Biochemist: What is the target, and where does the binder sit?

Structural biologist: It is a DUF2250 domain-containing protein from Nanoarchaeota. The site is mostly helical, with leucines and a tyrosine among acidic side chains and lysines. All structures and outcomes here come from computation, not laboratory measurement.

Biochemist: The target sequence is: MKDEEIKLLAKLLSTDPDYLKIMEHLKIANVDYIKNINKYTKIDIDKIQKIILELLDLKIVEEVHLKTVKRTTARLKKQFQVRMHHTYYRLTNLGKLVYRYLRDSK

The starting nanobody, numbered sequentially rather than by an antibody scheme, is: QLQLVESGGGLVQAGGSLRLSCTASGSRSRVGWFRQGPGKEREFVAVIFRFAAHRYYVDSVKGRFTISRDNAKNTLYLQMNSLKSEDTAVYYCAAGFSIFSFYSYWGKGTRVTVSS

Predicted starting complex, target first:
Amino acid sequence: MKDEEIKLLAKLLSTDPDYLKIMEHLKIANVDYIKNINKYTKIDIDKIQKIILELLDLKIVEEVHLKTVKRTTARLKKQFQVRMHHTYYRLTNLGKLVYRYLRDSK
Amino acid sequence: QLQLVESGGGLVQAGGSLRLSCTASGSRSRVGWFRQGPGKEREFVAVIFRFAAHRYYVDSVKGRFTISRDNAKNTLYLQMNSLKSEDTAVYYCAAGFSIFSFYSYWGKGTRVTVSS
């Protein structure tokens, strides 16, 4: 993807600061689900849902499947299994590039 | 197959208005407007977000152009008011599965000529 296209994506997302808030949270958390994003960002669940749908459509965010989650100790495995009925999201490689541009261009 | 058909171009006097339409089959992707003036590279004009209904315009057209979408008709519109001679261009509707580059599909374009 050309640098000009990444700049355009960043400009599109910068018009609403909640895009950056959600992307920054996902960058820090690595992977998360909508209720937990609401807990940490304080953005309404309805708005997070719409933003996540748009970020999925833009290929900035992707859904995480169980086979891509690193296995950990049995204790962490139990904690993760309690949350497995949630859909998890993370930044794609494109999403990480756009996030750095947004953050650095402020 | 994604197919894009633009219409609504024509000759108009400066200060006039035109409305461009773009009909897309299988609109699973973001859709926007681009234009190419004589001897110039293709440039971004406007885009509307699919889910958040968020709109963005290049600075040169802000306040004069309005992008909109009719999801029932799979049709994207560009209302162009207060047209200037520098708006003379072939206008293209574009769609893709990623933003603007990876699987971008383009229509044939519709010519807009603004006379002084």
């Amino acid at each position: 993807m050309k640098d000009e296209e990444i700049k355009l994506l960043a400009k599109l997302l910068s018009t609403d600061p909640d895009y950056l808030k959600i992307m920054e949270h996902l960058k820090i958390a690595n992977v998360d689900y909508i209720k937990n994003i609401n807990k940490y960002t304080k953005i309404d669940i309805d708005k997070i849902q719409k933003i996540i749908l748009e970020l999925l459509d833009l290929k900035i965010v992707e859904e995480v499947h169980l086979k891509t989650v690193k296995r950990t100790t049995a204790r962490l495995k139990k904690q993760f299994q309690v949350r497995m009925h949630h859909t998890y999201y993370r930044l794609t490689n494109l999403g990480k590039l756009v996030y750095r541009y947004l953050r650095d261009s402020k | 197959q994604l197919q894009l058909v633009e219409s609504g171009g024509g000759l108009v006097q400066a200060g006039g208005s035109l409305r461009l339409s773009c009909t897309a089959s299988g609109s699973r992707s973001r859709v926007g407007w681009f234009r190419q003036g004589p001897g110039k590279e293709r440039e971004f004009v406007a885009v509307i977000f699919r889910f958040a209904a968020h709109r963005y315009y290049v600075d040169s057209v802000k306040g004069r152009f309005t992008i909109s979408r009719d999801n029932a008709k799979n049709t994207l519109y560009l209302q162009m008011n207060s047209l200037k001679s520098e708006d003379t261009a072939v206008y293209y509707c574009a769609a893709g599965f990623s933003i603007f580059s990876f699987y971008s599909y383009w229509g044939k374009g519709t010519r807009v000529t603004v006379s002084s």

Each variant is built on and compared with the best design so far, the incumbent. What does the binder swap Phe51Tyr do?

Structural biologist: Predicted binding is essentially unchanged, so the starting design stays. Either ring lies against target Leu53, Glu54 and Asp57, with a backbone hydrogen bond to Glu54. The added hydroxyl finds no new partner.

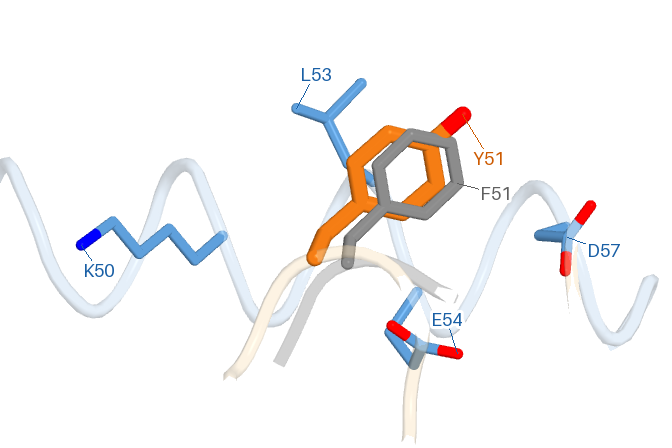
Phe51Tyr, with the old side chain gray, the new one orange, and target Lys50, Leu53, Glu54 and Asp57 blue. Here and below, any dashes link polar atoms that lie close in one sampled model; a bond that most other predictions lack is treated as absent in the text.

Biochemist: What about Arg30Lys with Phe49Ile?

Structural biologist: Predicted binding is greatly reduced. Arg30 forms salt bridges with target Glu54 and Asp57, while Phe49 meets target Leu12, Leu13, Tyr19 and Glu54. The variant cannot be placed reliably, so its contacts are unknown, and neither swap can be singled out.

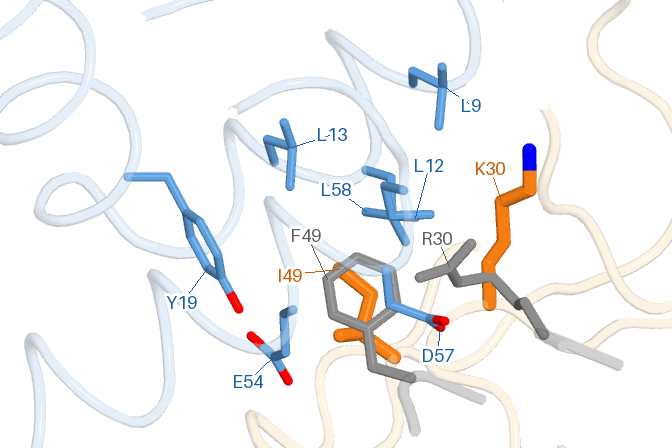
Phe49Ile and Arg30Lys near target Leu12, Tyr19, Glu54 and Asp57.

Biochemist: And Ala52Leu, His54Thr and Ser98Leu together?

Structural biologist: This is expected to be a stronger binder and becomes the incumbent. Leu52 keeps alanine's backbone hydrogen bond to target Glu54 and adds packing against Tyr19, Lys50 and Ile51. Leu98 reaches target Leu9, where serine only grazed Lys59. Thr54 loses histidine's hydrogen bond to target Thr15. The added nonpolar contact plausibly outweighs that loss.

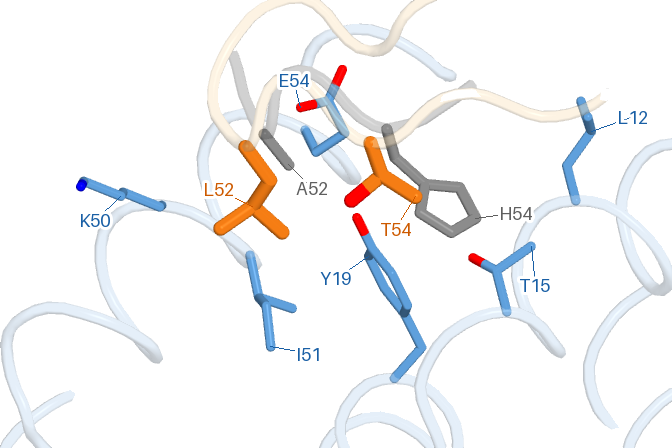
Ala52Leu and His54Thr beside target Thr15, Tyr19, Lys50 and Ile51.

Biochemist: How does Leu98Val fare?

Structural biologist: It leaves predicted binding about the same, and Leu98 stays. The shorter valine loses target Leu9, but binder Phe100 picks up that contact, perhaps compensating.

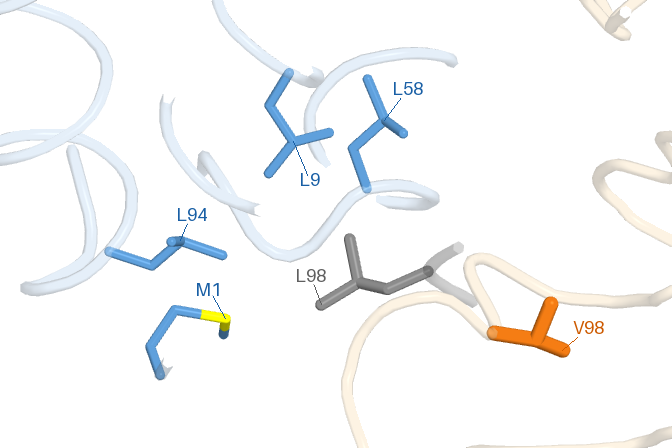
Leu98Val with target Met1, Leu9 and Leu58.

Biochemist: What happens with Leu52Asp?

Structural biologist: A much weaker binder is expected, with no dependable pose. Leucine lies against target Tyr19, Lys50 and Ile51. A carboxylate there would probably be costly to bury and be repelled by target Glu54.

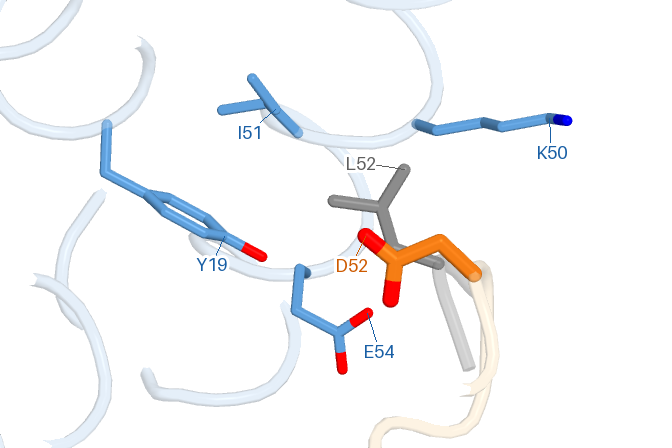
Leu52Asp laid onto the earlier pose, near target Tyr19, Lys50, Ile51 and Glu54.

Biochemist: And Phe49Leu?

Structural biologist: Predicted binding is improved, and the swap is carried forward. Leucine keeps target Leu12 and Glu54 but trades Tyr19 for Leu58. Binder Thr54 now hydrogen-bonds to target Tyr19, so removing the ring may let its neighbours settle differently while preserving nonpolar packing.

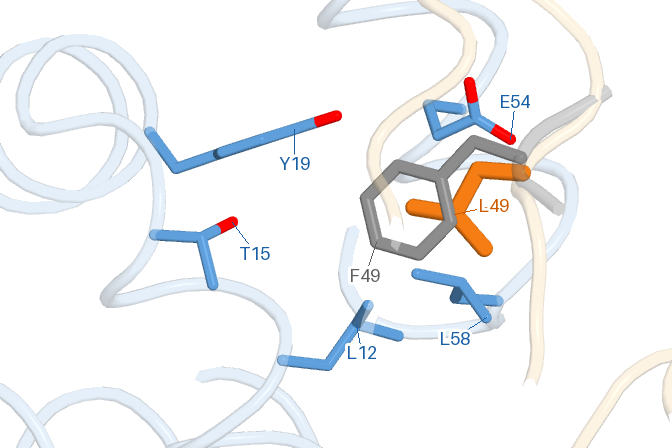
Phe49Leu among target Leu12, Tyr19, Glu54 and Leu58.

Biochemist: What of Arg30His with Ser101Gly?

Structural biologist: There is little change in predicted binding, so the incumbent stands. His30 still touches target Leu58 but loses the salt bridge to Asp57. Gly101 keeps the backbone hydrogen bond to target Glu5 while giving up serine's side-chain bond. Neither lost interaction appears essential here.

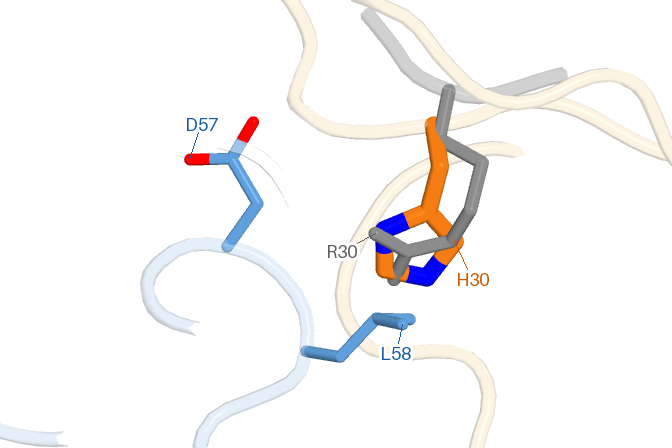
Arg30His beside target Asp57 and Leu58.

Biochemist: How about Leu49Gly and Phe97Ala?

Structural biologist: Predicted binding is sharply reduced. Glycine loses leucine's packing against target Leu12 and Leu58 and scarcely reaches Glu54. Phe97 only brushed the target, and alanine has no lasting contact. A cavity at binder position 49 is the likelier cause, though the swaps come together.

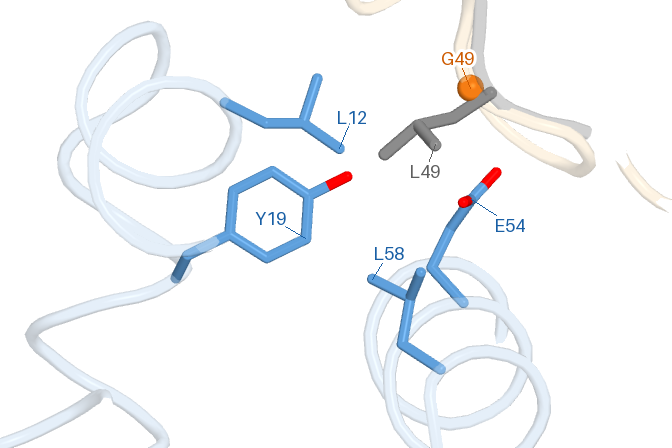
Leu49Gly with target Leu12, Tyr19, Glu54 and Leu58.

Biochemist: What about Arg30Asn combined with Phe51Tyr?

Structural biologist: The pair improves predicted binding and gives a new incumbent. The contacts don't explain why. Tyr51 meets target Lys50, Leu53 and Glu54 just as phenylalanine did, while binder positions 30 and 50 both lose salt bridges to target Asp57.

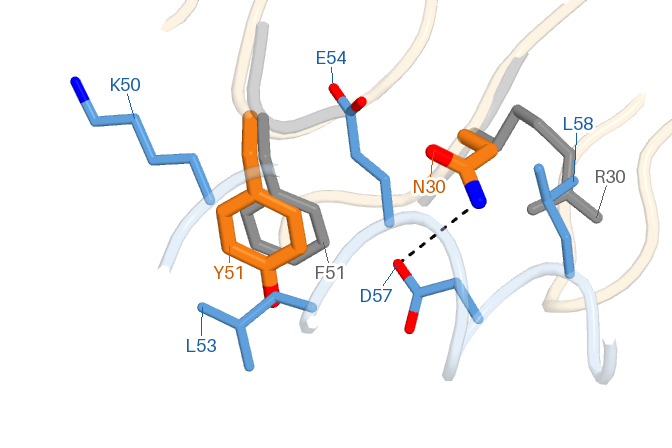
Phe51Tyr and Arg30Asn near target Lys50, Leu53, Glu54 and Asp57.

Biochemist: And Phe97Lys with Tyr103Phe?

Structural biologist: A stronger binder is expected, and both swaps are kept. Lys97 rests against target Asp57, which phenylalanine only skimmed, and binder Arg50 regains its salt bridge to that residue. A positive charge probably suits this acidic spot. Neither ring at binder position 103 touches the target consistently.

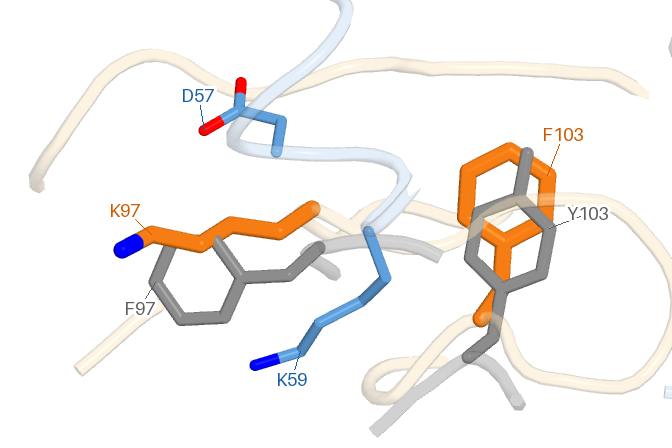
Phe97Lys and Tyr103Phe with target Asp57 and Lys59.

Biochemist: What do Ser101Asp and Phe102Val do?

Structural biologist: They reduce predicted binding. Asp101 loses serine's hydrogen bonds to target Glu5, and Val102 loses phenylalanine's contact with target Met1. Repulsion between the new carboxylate and target Glu5 may contribute.

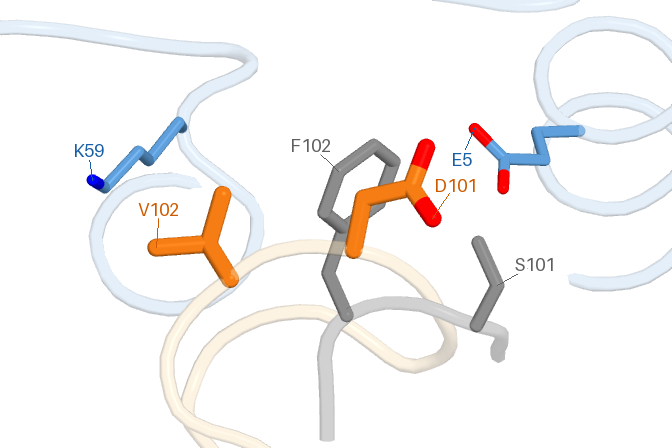
Ser101Asp and Phe102Val with target Glu5 and Lys59, the old binder laid onto the new pose.

Biochemist: How does Leu52Asp with Lys97Asn fare?

Structural biologist: Predicted binding is greatly reduced, and no trustworthy pose emerges. The swaps remove a leucine that meets target Lys47, Lys50, Ile51 and Glu54, and a lysine beside target Asp57. Asp52 did similar harm alone, so it could suffice here.

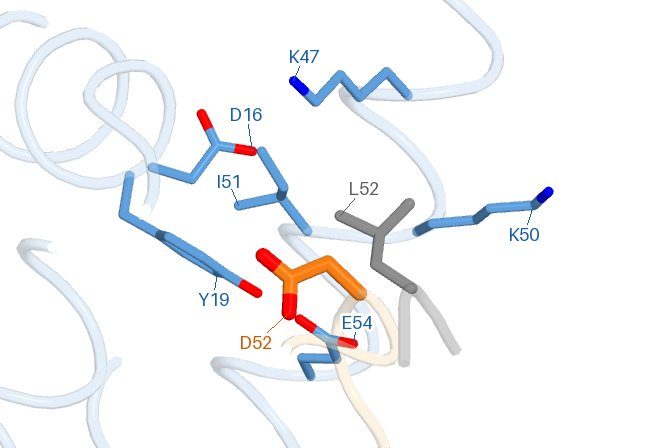
Leu52Asp laid onto the earlier pose, near target Lys47, Lys50, Ile51 and Glu54.

Biochemist: What about Tyr51Leu, Lys97Gln and Phe100Leu?

Structural biologist: That variant is expected to be a weaker binder. Leu51 preserves tyrosine's contacts, but Gln97 hardly reaches target Asp57. Leu100 touches target Met1 in place of Glu5, Leu8 and Leu9, and binder Ser101 loses its hydrogen bonds. This suggests the trouble lies in the loop carrying Gln97 and Leu100.

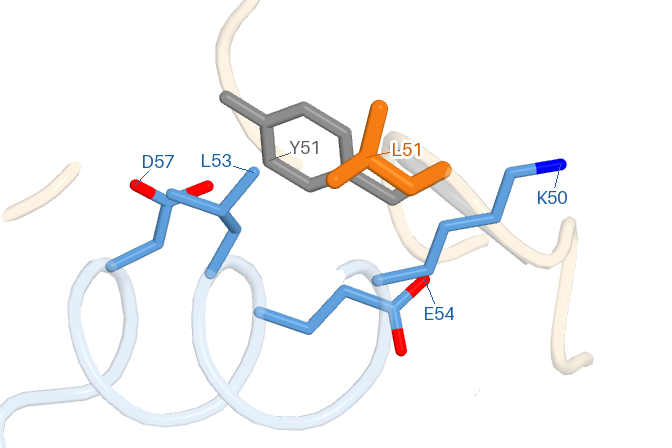
Tyr51Leu beside target Lys50, Leu53, Glu54 and Asp57.

Biochemist: And Lys97Gly, Phe100Gly and Phe102Gly?

Structural biologist: Predicted binding is reduced. Removing these side chains loses their packing against target Asp57, Glu5, Leu8, Leu9 and Met1, although Gly100 makes a backbone hydrogen bond to target Glu5. The glycines may also loosen the loop.

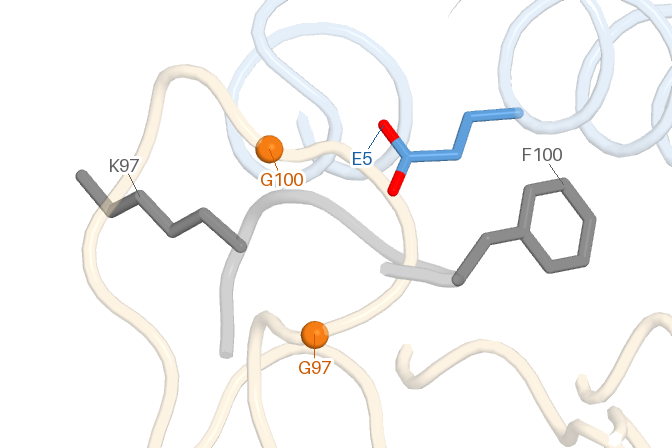
Phe100Gly and Lys97Gly with target Glu5, the old binder laid onto the new pose.

Biochemist: What comes of Thr54Tyr with Lys97Val?

Structural biologist: The expected result is a much weaker binder. Tyr54 adds contact with target Thr15 and Asp16, and hydrogen-bonds to Asp16 instead of Tyr19. However, Val97 loses target Asp57, and binder Leu49 and Leu52 each lose some packing. The bulky ring may gain its contacts at its neighbours' expense, though its effect isn't isolated.

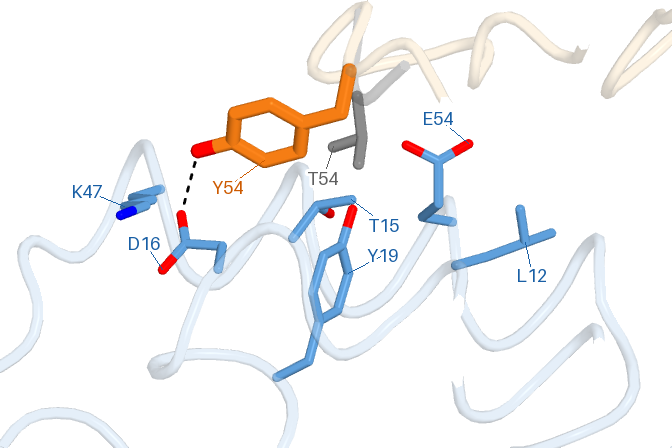
Thr54Tyr near target Thr15, Asp16 and Tyr19.

Biochemist: And Lys97Gly alone?

Structural biologist: It reduces predicted binding. The contact with target Asp57 disappears, and binder Val47, Ile99 and Phe100 lose target Leu12, Leu58 and Leu9, respectively. Lysine may therefore help seat the wider interface.

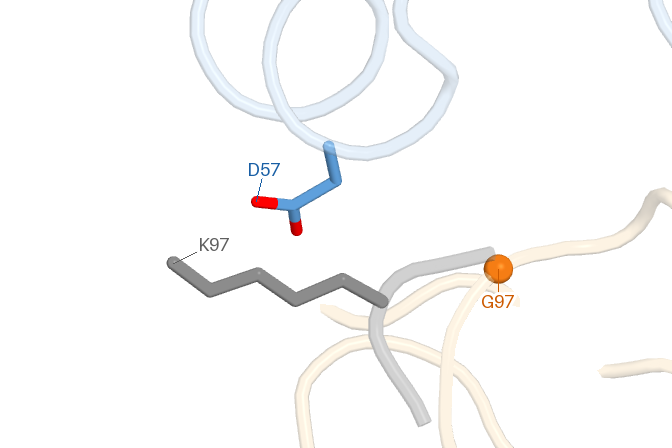
Lys97Gly beside target Asp57.

Biochemist: How about Leu52Val and Phe102Ile?

Structural biologist: Predicted binding is greatly reduced. Val52 keeps its backbone hydrogen bond and meets target Tyr19, Lys50 and Ile51, but loses packing against Lys47 and Glu54. Ile102 loses target Met1, and binder Lys97 leaves target Asp57. Smaller, beta-branched side chains may fit poorly at either position.

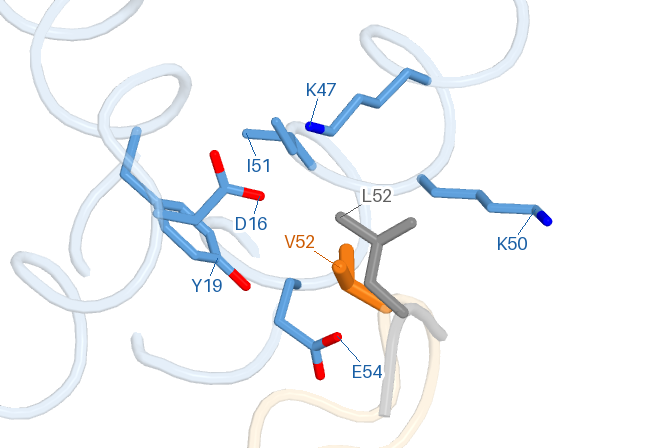
Leu52Val among target Tyr19, Lys47, Lys50, Ile51 and Glu54.

Biochemist: What do Ile99Val and Phe102Arg do?

Structural biologist: They improve predicted binding, making this variant the incumbent. Val99 retains target Leu58, and Arg102 retains target Met1. Elsewhere, binder Asn30 gains a hydrogen bond to target Asp57 and Phe100 reaches target Leu12, while some packing on target Leu8 is lost. Arginine may suit the charge near target Glu5, but no salt bridge appears, and either swap could be responsible.

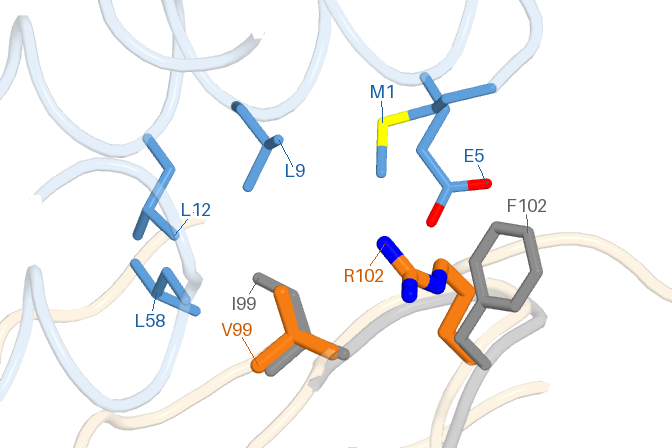
Ile99Val and Phe102Arg with target Met1, Glu5 and Leu58.

Biochemist: And Ser101Gly with Arg102Glu?

Structural biologist: A far weaker binder is expected. The hydrogen bonds from position 101 to target Glu5 vanish, as does the contact of position 102 with target Met1. Gly101 was tolerated in an earlier variant, which points tentatively to glutamate being repelled by target Glu5.

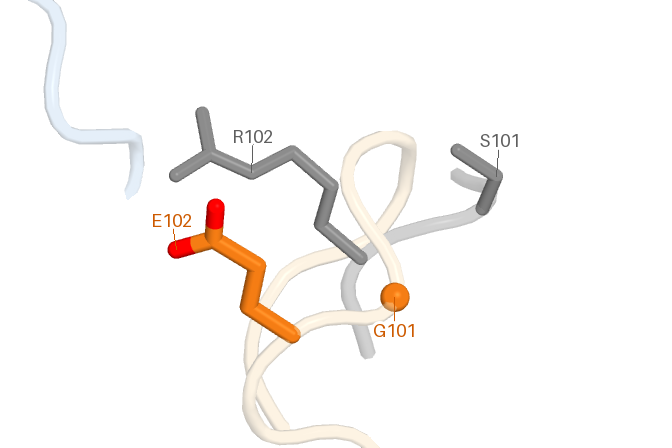
Arg102Glu and Ser101Gly, with the old binder laid onto the new pose.

Biochemist: Which design is best overall?

Structural biologist: The one that gains Ile99Val and Phe102Arg, which also carries Arg30Asn, Phe49Leu, Phe51Tyr, Ala52Leu, His54Thr, Phe97Lys, Ser98Leu and Tyr103Phe. It is expected to be a much stronger binder than the starting design, and its interface is modelled with confidence.

Its sequence is: QLQLVESGGGLVQAGGSLRLSCTASGSRSNVGWFRQGPGKEREFVAVILRYLATRYYVDSVKGRFTISRDNAKNTLYLQMNSLKSEDTAVYYCAAGKLVFSRFSYWGKGTRVTVSS

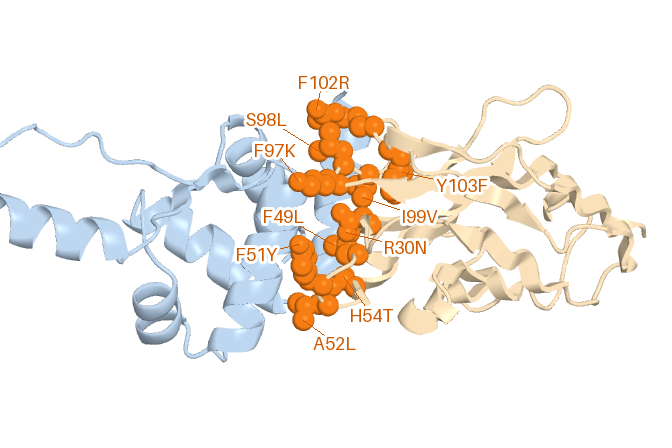
The whole final complex, with the target pale blue, the binder pale orange and side chains that differ from the start as orange spheres.

Biochemist: So what does this target want from a binder?

Structural biologist: The predictions favor nonpolar packing across the helices, with polar partners for the acidic residues. The clearest evidence is for binder Leu49 against target Leu12, Leu52 against target Lys50 and Ile51, and Lys97 beside target Asp57.

Other contacts are less well separated. Binder Phe100 covers target Leu8, Leu9 and Leu12, while aliphatic residues at binder positions 98 and 99 meet target Leu58. The backbones of binder Tyr51 and Leu52 hold target Glu54, and the small, polar Thr54 hydrogen-bonds to target Tyr19. Binder Asn30 and Arg50 engage target Asp57, Ser101 bonds to target Glu5, and Arg102 lies against target Met1.

The predictions argue against aspartate at binder position 52 and glycine at 97. From combined swaps, they also caution against acidic residues at 101 or 102, stripping the side chains from 49 or 100, beta-branched replacements at 49 or 52, and a bulky tyrosine at 54.